Biochemist: The site mixes exposed hydrophobic side chains with glutamates and polar amides, so a binder has to cover greasy surface while accommodating charges and hydrogen-bonding groups. The target is an integrase SAM-like N-terminal domain-containing protein from Gammaproteobacteria.

The target sequence is: MITEKINKKPIIAEMREVMRRMNYAYKTENTYCDWVKRFIKFSGMKDRSELFEDSESKVETFLTDLTVRQNVAASTQNQAFNALVFLYKPKSKNRTTQPKKYQSKS

The starting minibinder, 94 residues long, is: DEDEDDEDEFDENNPLLGLIDPESQREYRRLMRLLRIEYAELQELAQEAKEREENGEDSDDWEAALEEVRQKIQNIEEQIRRLIRRVFREIREQ

This is the structural model for those sequences.
């Protein structure tokens, strides 16, 4: 039996760390993390590696479901798309774009 | 035609909306609006075809219209897939 974690925590914690380093507001951080949690649940992903298997298809399916089934507003759809782009954006680029020596308020 | 009050404030200072280039963001918004319209049409045609079948009426014209709308939806979804693929490729190559 593998004892590795298969929860979303490592991904979500990593996202929060990056966003705090980039000086994102807490509301933005929570919004993006919530979108990523919904995406993972919608896609039935249980392992971190699944994020990188057919990712564009998974993203398309999730975003079109928001539009067609949930009838969400355009601003909400844009938030979801941006959150998923952030999820897949290479983290090394985010790290080299060091935010101002700003501190998290949490 | 309600672009004014539902205009996503594409604001390069707003991190919720500024990770995607403005042209791709605009194309995405347009494609999603079109998709919603065609799905609404699909639902309406399907309801009408069901009512004709329940009344014992010929529904062949509605079945043909359904197929045409399905083709439009497939085309829009292909465009969305291409857009997502392009956006993901660009963020990876930068």
């Amino acid at each position: 039996m593998i004892t590795e974690k298969i929860n979303k925590k490592p991904i979500i914690a990593e996202m929060r760390e990056v966003m705090r380093r980039m000086n994102y507001a807490y509301k933005t951080e929570n919004t993006y993390c919530d979108w990523v949690k919904r995406f993972i649940k919608f896609s039935g992903m249980k392992d971190r590696s699944e994020l990188f298997e057919d990712s564009e298809s998974k993203v398309e399916t999730f975003l079109t479901d928001l539009t067609v089934r949930q009838n969400v507003a355009a601003s909400t759809q844009n938030q979801a798309f941006n959150a998923l782009v952030f999820l897949y954006k290479p983290k090394s680029k985010n790290r080299t774009t060091q935010p101002k020596k700003y501190q998290s308020k949490s | 035609d309600e672009d004014e009050d539902d205009e996503d404030e594409f604001d390069e200072n707003n991190p919720l909306l500024g990770l995607i280039d403005p042209e791709s963001q605009r194309e995405y918004r347009r494609l999603m609006r079109l998709l919603r319209i065609e799905y609404a049409e699909l639902q309406e045609l399907a309801q009408e075809a069901k009512e004709r079948e329940e009344n014992g009426e010929d529904s062949d014209d509605w079945e043909a219209a359904l197929e045409e709308v399905r083709q439009k939806i497939q085309n829009i979804e292909e465009q969305i897939r291409r857009l997502i693929r392009r956006v993901f490729r660009e963020i990876r190559e930068q």

Structural biologist: All structures and outcomes here are computed predictions, not measurements. The binder meets the target through an early loop and its second and third helices. Each trial is compared with the reference, the best design up to that point.

Biochemist: Is weaker binding predicted for Leu17→Gln, Met32→Gln, Arg36→Phe and Glu93→Gly together?

Structural biologist: Yes, far weaker binding is predicted, with no reliable placement on the target. In the reference, loop residue Leu17 rests on target Asn78. On helix 2, Met32 covers target Leu63, Thr64 and Thr67, while Arg36 hydrogen-bonds to target Asn71 and the Val72 backbone. Glutamine is less hydrophobic than leucine or methionine, and phenylalanine cannot make those bonds, so several losses may combine. Binder Glu93 has no steady contact.

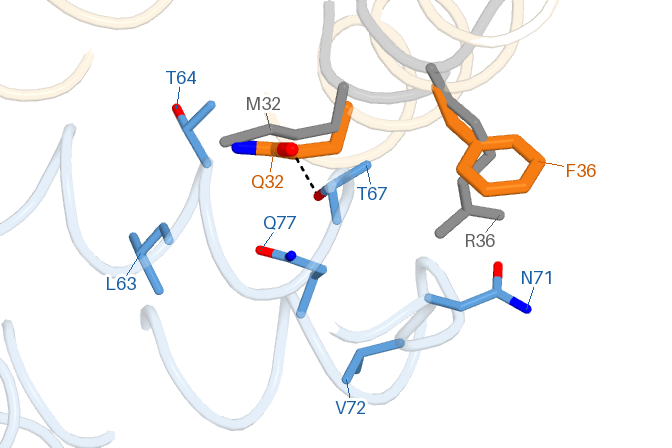
Met32→Gln and Arg36→Phe near target Leu63, Thr67 and Asn71, with old side chains gray, new ones orange and target residues blue. In every panel, a dashed line is a polar contact in that particular model; the text follows the consensus of the predictions, so the two can differ.

Biochemist: What is the impact of Leu17→Tyr, Met32→Ile, Tyr39→Arg and Ile84→Leu?

Structural biologist: Predicted binding strength decreases. The binder shifts, with Ile32 now against target Ala74 and Gln77. Its Leu84, on helix 3, keeps target Phe81 but trades Glu56, Val59 and Glu60 for Leu63. Arg39 bonds to the target's Thr67 backbone instead of covering Val68, binder Tyr17 only grazes the surface, and neighboring Leu16 loses its contacts. Altered side-chain shapes may spoil the fit, but no mutation is isolated.

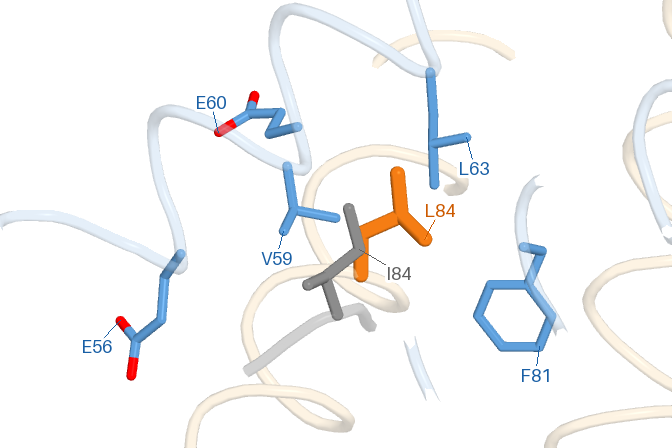
Ile84→Leu among target Glu56, Val59, Glu60, Leu63 and Phe81.

Biochemist: Does Leu17→Asn alone retain less predicted affinity than the reference?

Structural biologist: No, it is predicted to retain about the same, and the reference stays. Asparagine gives up leucine's packing on target Asn78 and just brushes Asn82. The loop also loses backbone hydrogen bonds, while binder Ile80 gains target Thr64. A hydrophobic side chain seems optional at position 17.

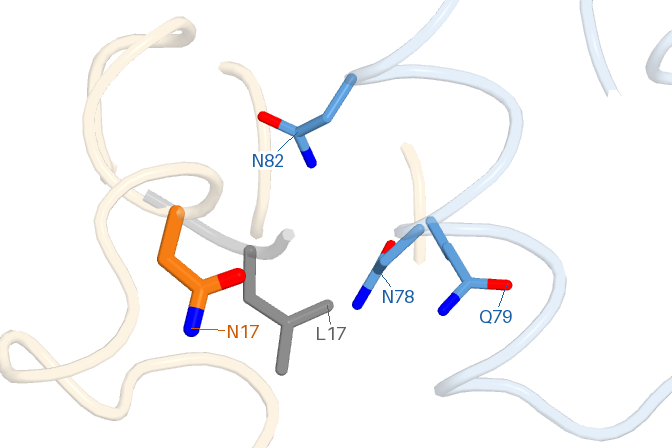
Leu17→Asn beside target Asn78, Gln79 and Asn82.

Biochemist: What's the binding verdict on Arg81→Met?

Structural biologist: Indifferent: no real change is predicted, so it is not kept. This helix 3 position loses its salt bridge to target Glu60, but methionine lies along Glu56, Ser57 and Glu60. The added packing may offset the lost charge pair.

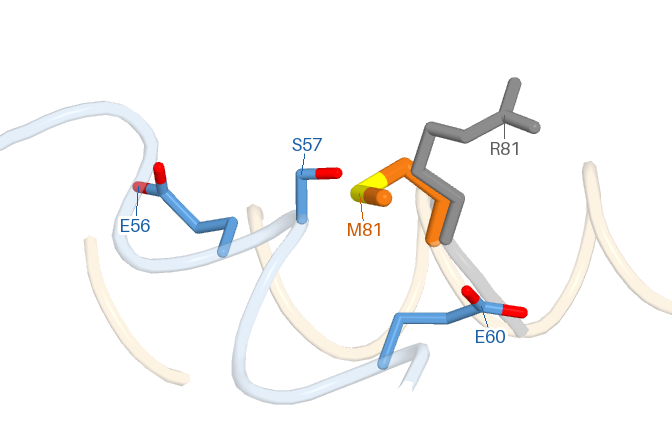
Arg81→Met beside target Glu56, Ser57 and Glu60.

Biochemist: Is the binder expected to bind better or worse after Asp8→His, Arg81→Lys, Ile84→Glu and Phe88→Arg?

Structural biologist: Far worse, by prediction, with no dependable bound arrangement. Binder Ile84 and Phe88 normally cover a hydrophobic patch that includes target Val59, Phe81, Val85 and Tyr88. Burying charges there is probably costly, and Glu84 would also face target Glu56 and Glu60. The binder's peripheral His8 and still-positive Lys81 look milder, though the trial cannot separate them.

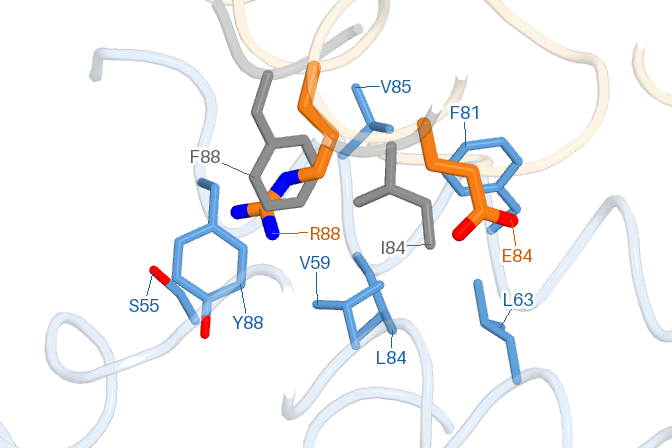
Phe88→Arg and Ile84→Glu, laid onto the earlier design's pose, near target Val59, Phe81, Val85 and Tyr88.

Biochemist: Are Gln25→Gly, Arg81→Met, Phe88→Gly and Arg92→Val expected to weaken binding?

Structural biologist: Yes, much weaker binding is expected, and no convincing complex emerges. The glycines remove Gln25's hydrogen bonds from helix 2 to target Asn78 and Asn82, and Phe88's ring from the hydrophobic patch. They may also loosen the helices. They are the likelier causes, since Met81 is tolerated alone and binder Arg92 hardly reaches the target.

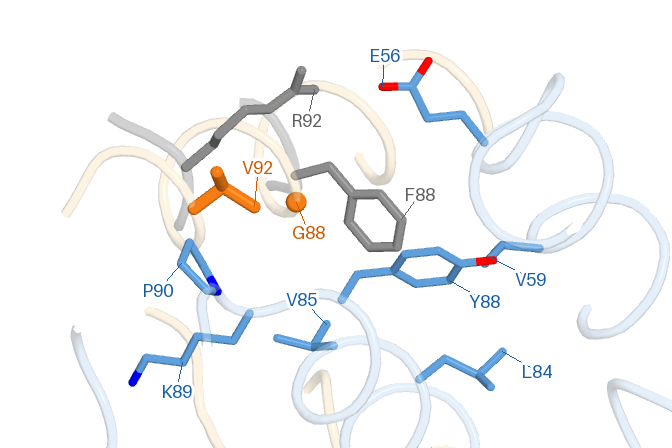
Phe88→Gly and Arg92→Val, laid onto the earlier design's pose, near target Val59, Val85, Tyr88 and Pro90.

Biochemist: How does Glu77→Arg affect computed binding strength?

Structural biologist: Predicted binding strength increases, and this becomes the reference. On helix 3, the old glutamate sits at the fringe of target Glu60, like charge near like. Arginine packs against Glu60 and forms a salt bridge, plausibly turning repulsion into attraction. Binder Ile80 also settles against that glutamate, although Leu19 loses its backbone bond to target Asn82.

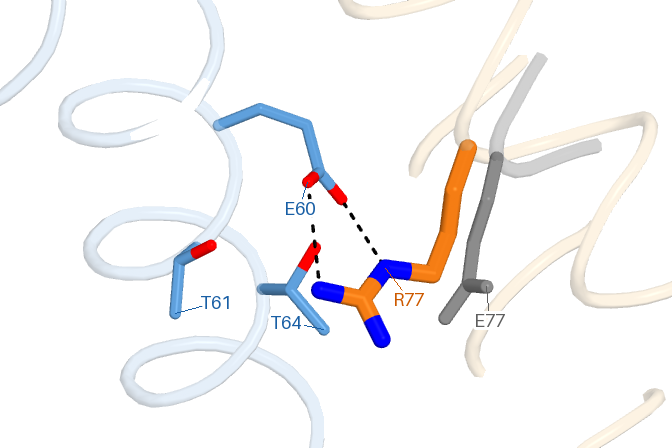
Glu77→Arg beside target Glu60, Thr61 and Thr64.

Biochemist: Does a variant with Leu16→Phe, Leu17→His, Arg81→His and Phe88→His retain less modelled affinity?

Structural biologist: Yes, far less in the prediction. In the loop, Phe16 finds packing around target Tyr32 and Phe86, while His17 makes little contact. On helix 3, His81 lacks the bridge to target Glu60, and His88 keeps target Tyr88 but loses Val59 and Val85. A smaller, more polar ring probably covers those valines poorly, though the blame may be shared.

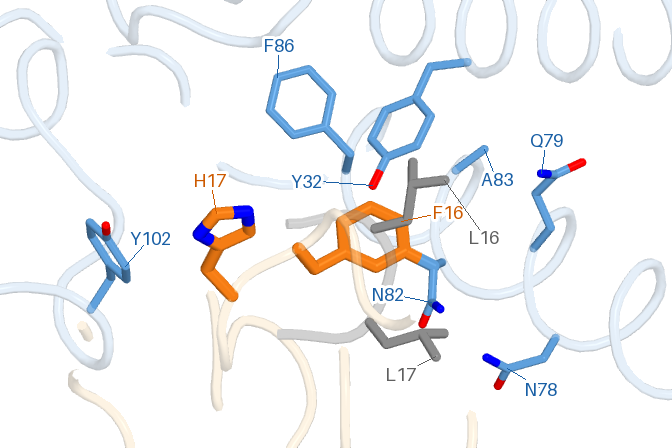
Leu16→Phe and Leu17→His near target Tyr32, Asn82, Phe86 and Tyr102.

Biochemist: What's the verdict on Phe10→Tyr?

Structural biologist: Indifferent: computed binding hardly changes, and the reference stands. Neither ring at this loop position holds a steady contact, so the added hydroxyl has no evident partner on the target.

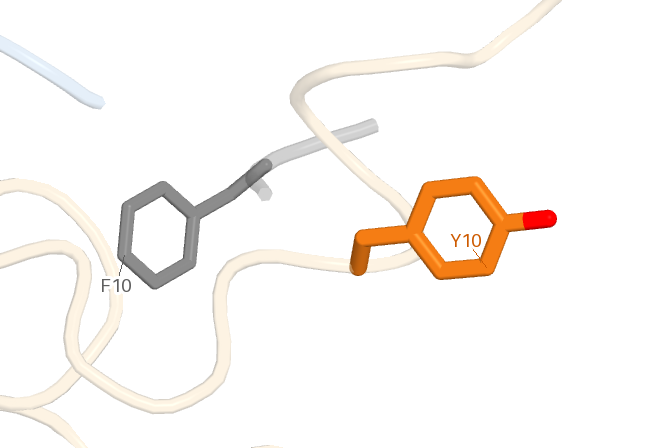
Phe10→Tyr, with the old binder laid onto the new pose and no target residue close enough to draw.

Biochemist: Better or worse after Leu66→Ala?

Structural biologist: Neither; binding is expected to be similar, and leucine stays. This part of helix 3 does not engage the target with either residue, so shortening the side chain removes no interface packing.

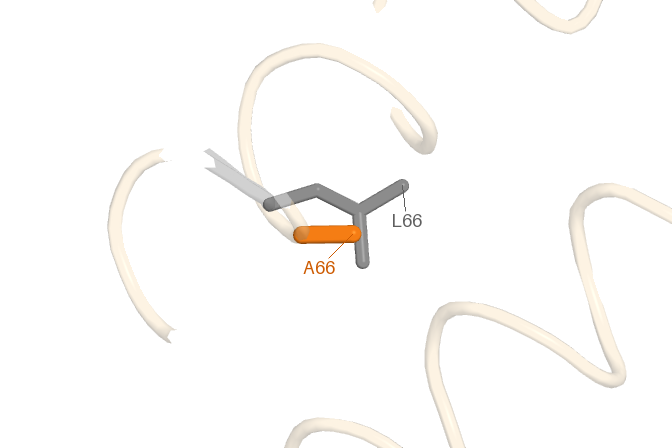
Leu66→Ala, with no target residue near enough to show.

Biochemist: Is the variant with only Leu17→His predicted to bind less well?

Structural biologist: No, comparable binding is expected, and it is not adopted. Leucine only skims target Asn82 in this reference, and histidine has no lasting contact. That suggests the earlier loss with His17 arises mainly from its companion mutations.

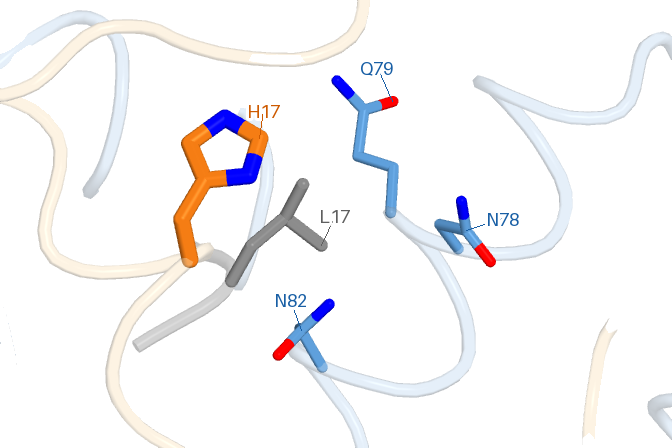
Leu17→His near target Asn78, Gln79 and Asn82.

Biochemist: Identify the impact of Leu16→Asn, Tyr28→His, Leu35→Met and Arg77→Trp.

Structural biologist: Modelled binding strength falls sharply. The binder moves, and on helix 2, His28 keeps target Gln77 and Phe81 but loses Leu63, while Met35 exchanges target Thr64 and Val68 for Thr67. Trp77 lies against target Glu60 without a salt bridge, and the loop's Asn16 makes only glancing contact. Lost hydrophobic coverage and lost charge pairing could both contribute.

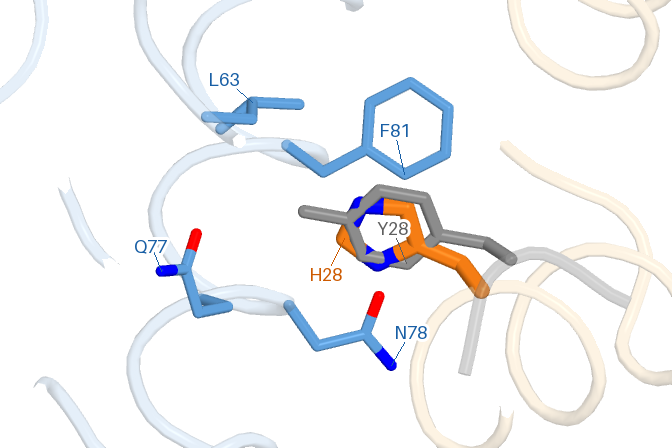
Tyr28→His among target Leu63, Gln77, Asn78 and Phe81.

Biochemist: Is less predicted affinity retained with Arg36→Thr, Arg77→Trp, Arg85→Gln and Gln94→Met?

Structural biologist: Yes, far less is predicted, and the binder's placement becomes uncertain. Threonine is probably too short to reproduce Arg36's bonds to the target's Asn71 and Val72, and tryptophan cannot pair with the charge of target Glu60. Binder Arg85 and Gln94 have only marginal contacts to lose, but no single cause is established.

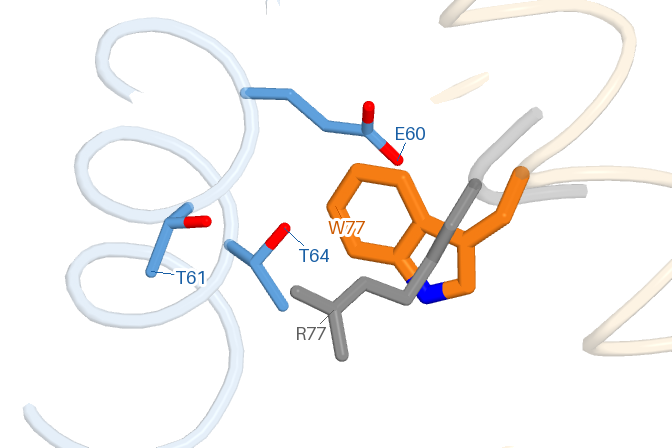
Arg77→Trp near target Glu60, Thr61 and Thr64.

Biochemist: What's the verdict on Leu35→Lys, Arg36→Gly, Arg85→Met and Arg92→Gln?

Structural biologist: Unfavorable: much weaker predicted binding, despite new contacts. Lys35 bridges to target Glu60, Met85 leans on target Glu56, and Gln92 bonds to the target's Tyr88 backbone. However, Leu35's packing on target Val68 and Arg36's hydrogen bonds disappear. My inference is that the gains cannot replace that grip by helix 2.

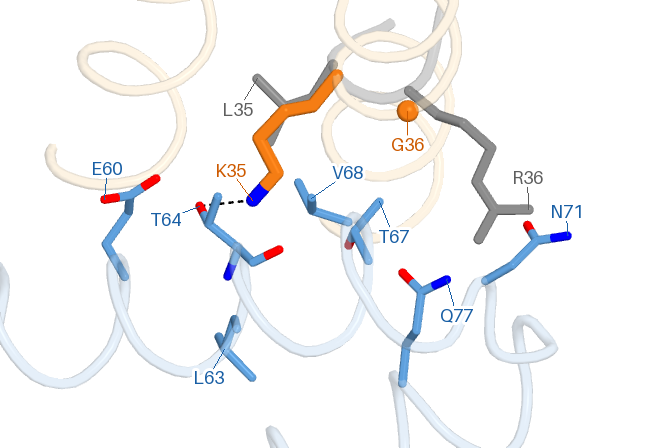
Leu35→Lys and Arg36→Gly near target Glu60, Thr64, Thr67, Val68 and Asn71.

Biochemist: Would modelled binding be better or worse after Glu9→Leu, Phe10→Tyr, Ile20→Val and Tyr28→Phe?

Structural biologist: Better, the prediction says, and all four enter the reference. Phe28 keeps tyrosine's contacts with target Leu63, Gln77 and Phe81, so the hydroxyl seems dispensable. In the loop, Val20 holds target Phe81 and Val85 but releases Asn82, which gains a hydrogen bond from binder Gln25. Leu9 brushes target Asn78, and binder Tyr10, neutral alone, remains unengaged. These modest changes do not reveal which mutation helps.

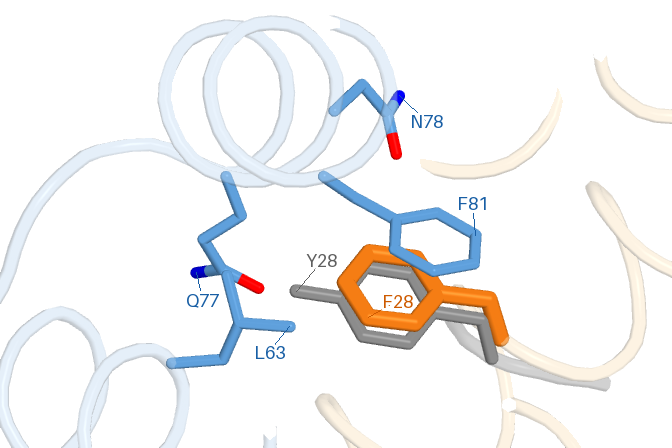
Tyr28→Phe among target Leu63, Gln77, Asn78 and Phe81.

Biochemist: Is weaker binding predicted for Gly18→Val?

Structural biologist: No, similar binding is expected, so glycine remains. Valine adds bulk to the loop but only grazes target Asn82, apparently burying too little surface to matter.

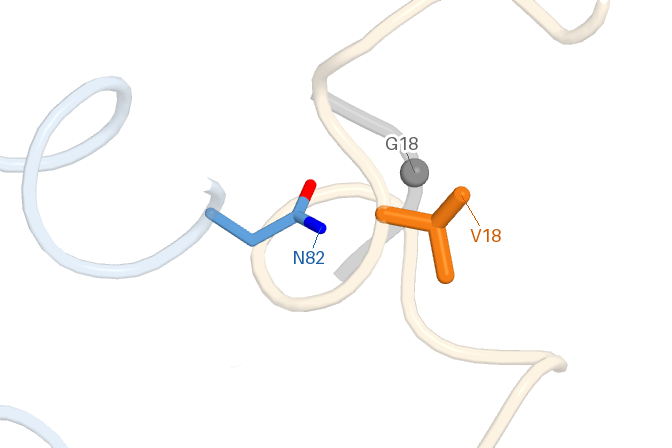
Gly18→Val near target Asn82.

Biochemist: What does Leu16→Gly do to computed binding strength?

Structural biologist: Predicted strength is essentially unaffected, and the reference is unchanged. Leucine now lies against target Asn78 and Asn82, whereas glycine makes a backbone hydrogen bond to target Tyr32. The loop may adjust enough to make up for the missing side chain.

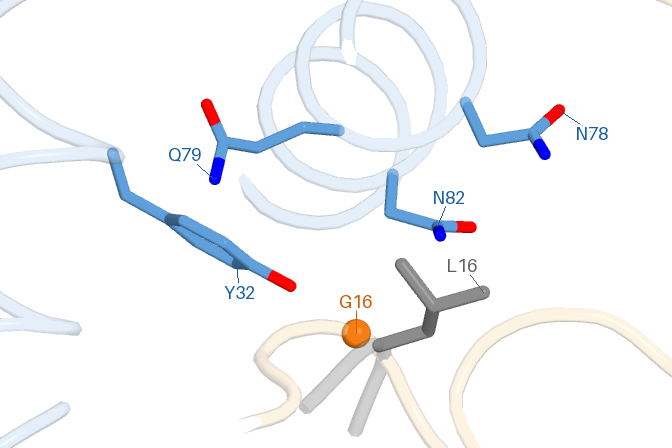
Leu16→Gly near target Tyr32, Asn78, Gln79 and Asn82.

Biochemist: Which design is best overall?

Structural biologist: The one carrying Glu9→Leu, Phe10→Tyr, Ile20→Val, Tyr28→Phe and Glu77→Arg. It is predicted to bind far better than the start, with a confidently modelled interface.

Its sequence is: DEDEDDEDLYDENNPLLGLVDPESQREFRRLMRLLRIEYAELQELAQEAKEREENGEDSDDWEAALEEVRQKIQNIREQIRRLIRRVFREIREQ

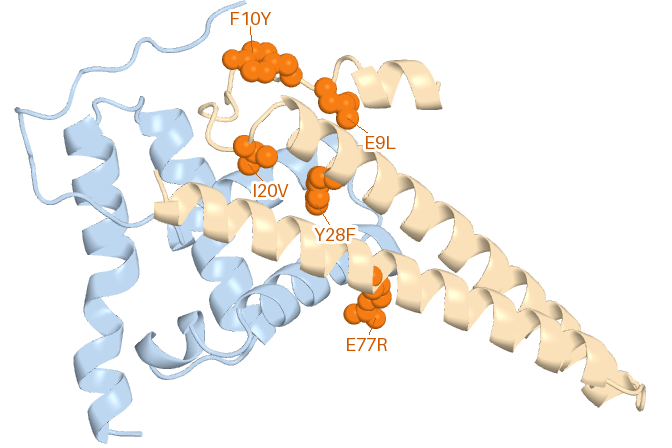
The final complex, with the target pale blue, the binder pale orange and side chains that differ from the start as orange spheres.

Biochemist: What does this target want from a binder?

Structural biologist: The predictions favor positive charge facing target Glu60. Arginine at binder position 77 is the clearest single gain, while position 81 accepts methionine as well as arginine, at least in the starting design.

They also favor broad hydrophobic coverage. Binder Val20, Phe28, Ile84 and Phe88 cover the target's Val59, Leu63, Phe81, Val85 and Tyr88, while binder Met32, Leu35 and Tyr39 extend the packing toward target Val68. Polar side chains complete the fit, with binder Gln25 bonding to target Asn78 and Asn82, and the long Arg36 reaching target Asn71 and Val72. Support for these positions comes from contacts and combined mutations, so their individual weights are uncertain.

Binder positions 10, 16, 17, 18 and 66 tolerate the single mutations tried, without benefit. The predictions favor leaving the central contacts intact, and argue against combinations that put charges or glycine on the hydrophobic patch, make its aromatic partners more polar, or remove the binder's arginines at 36 and 77.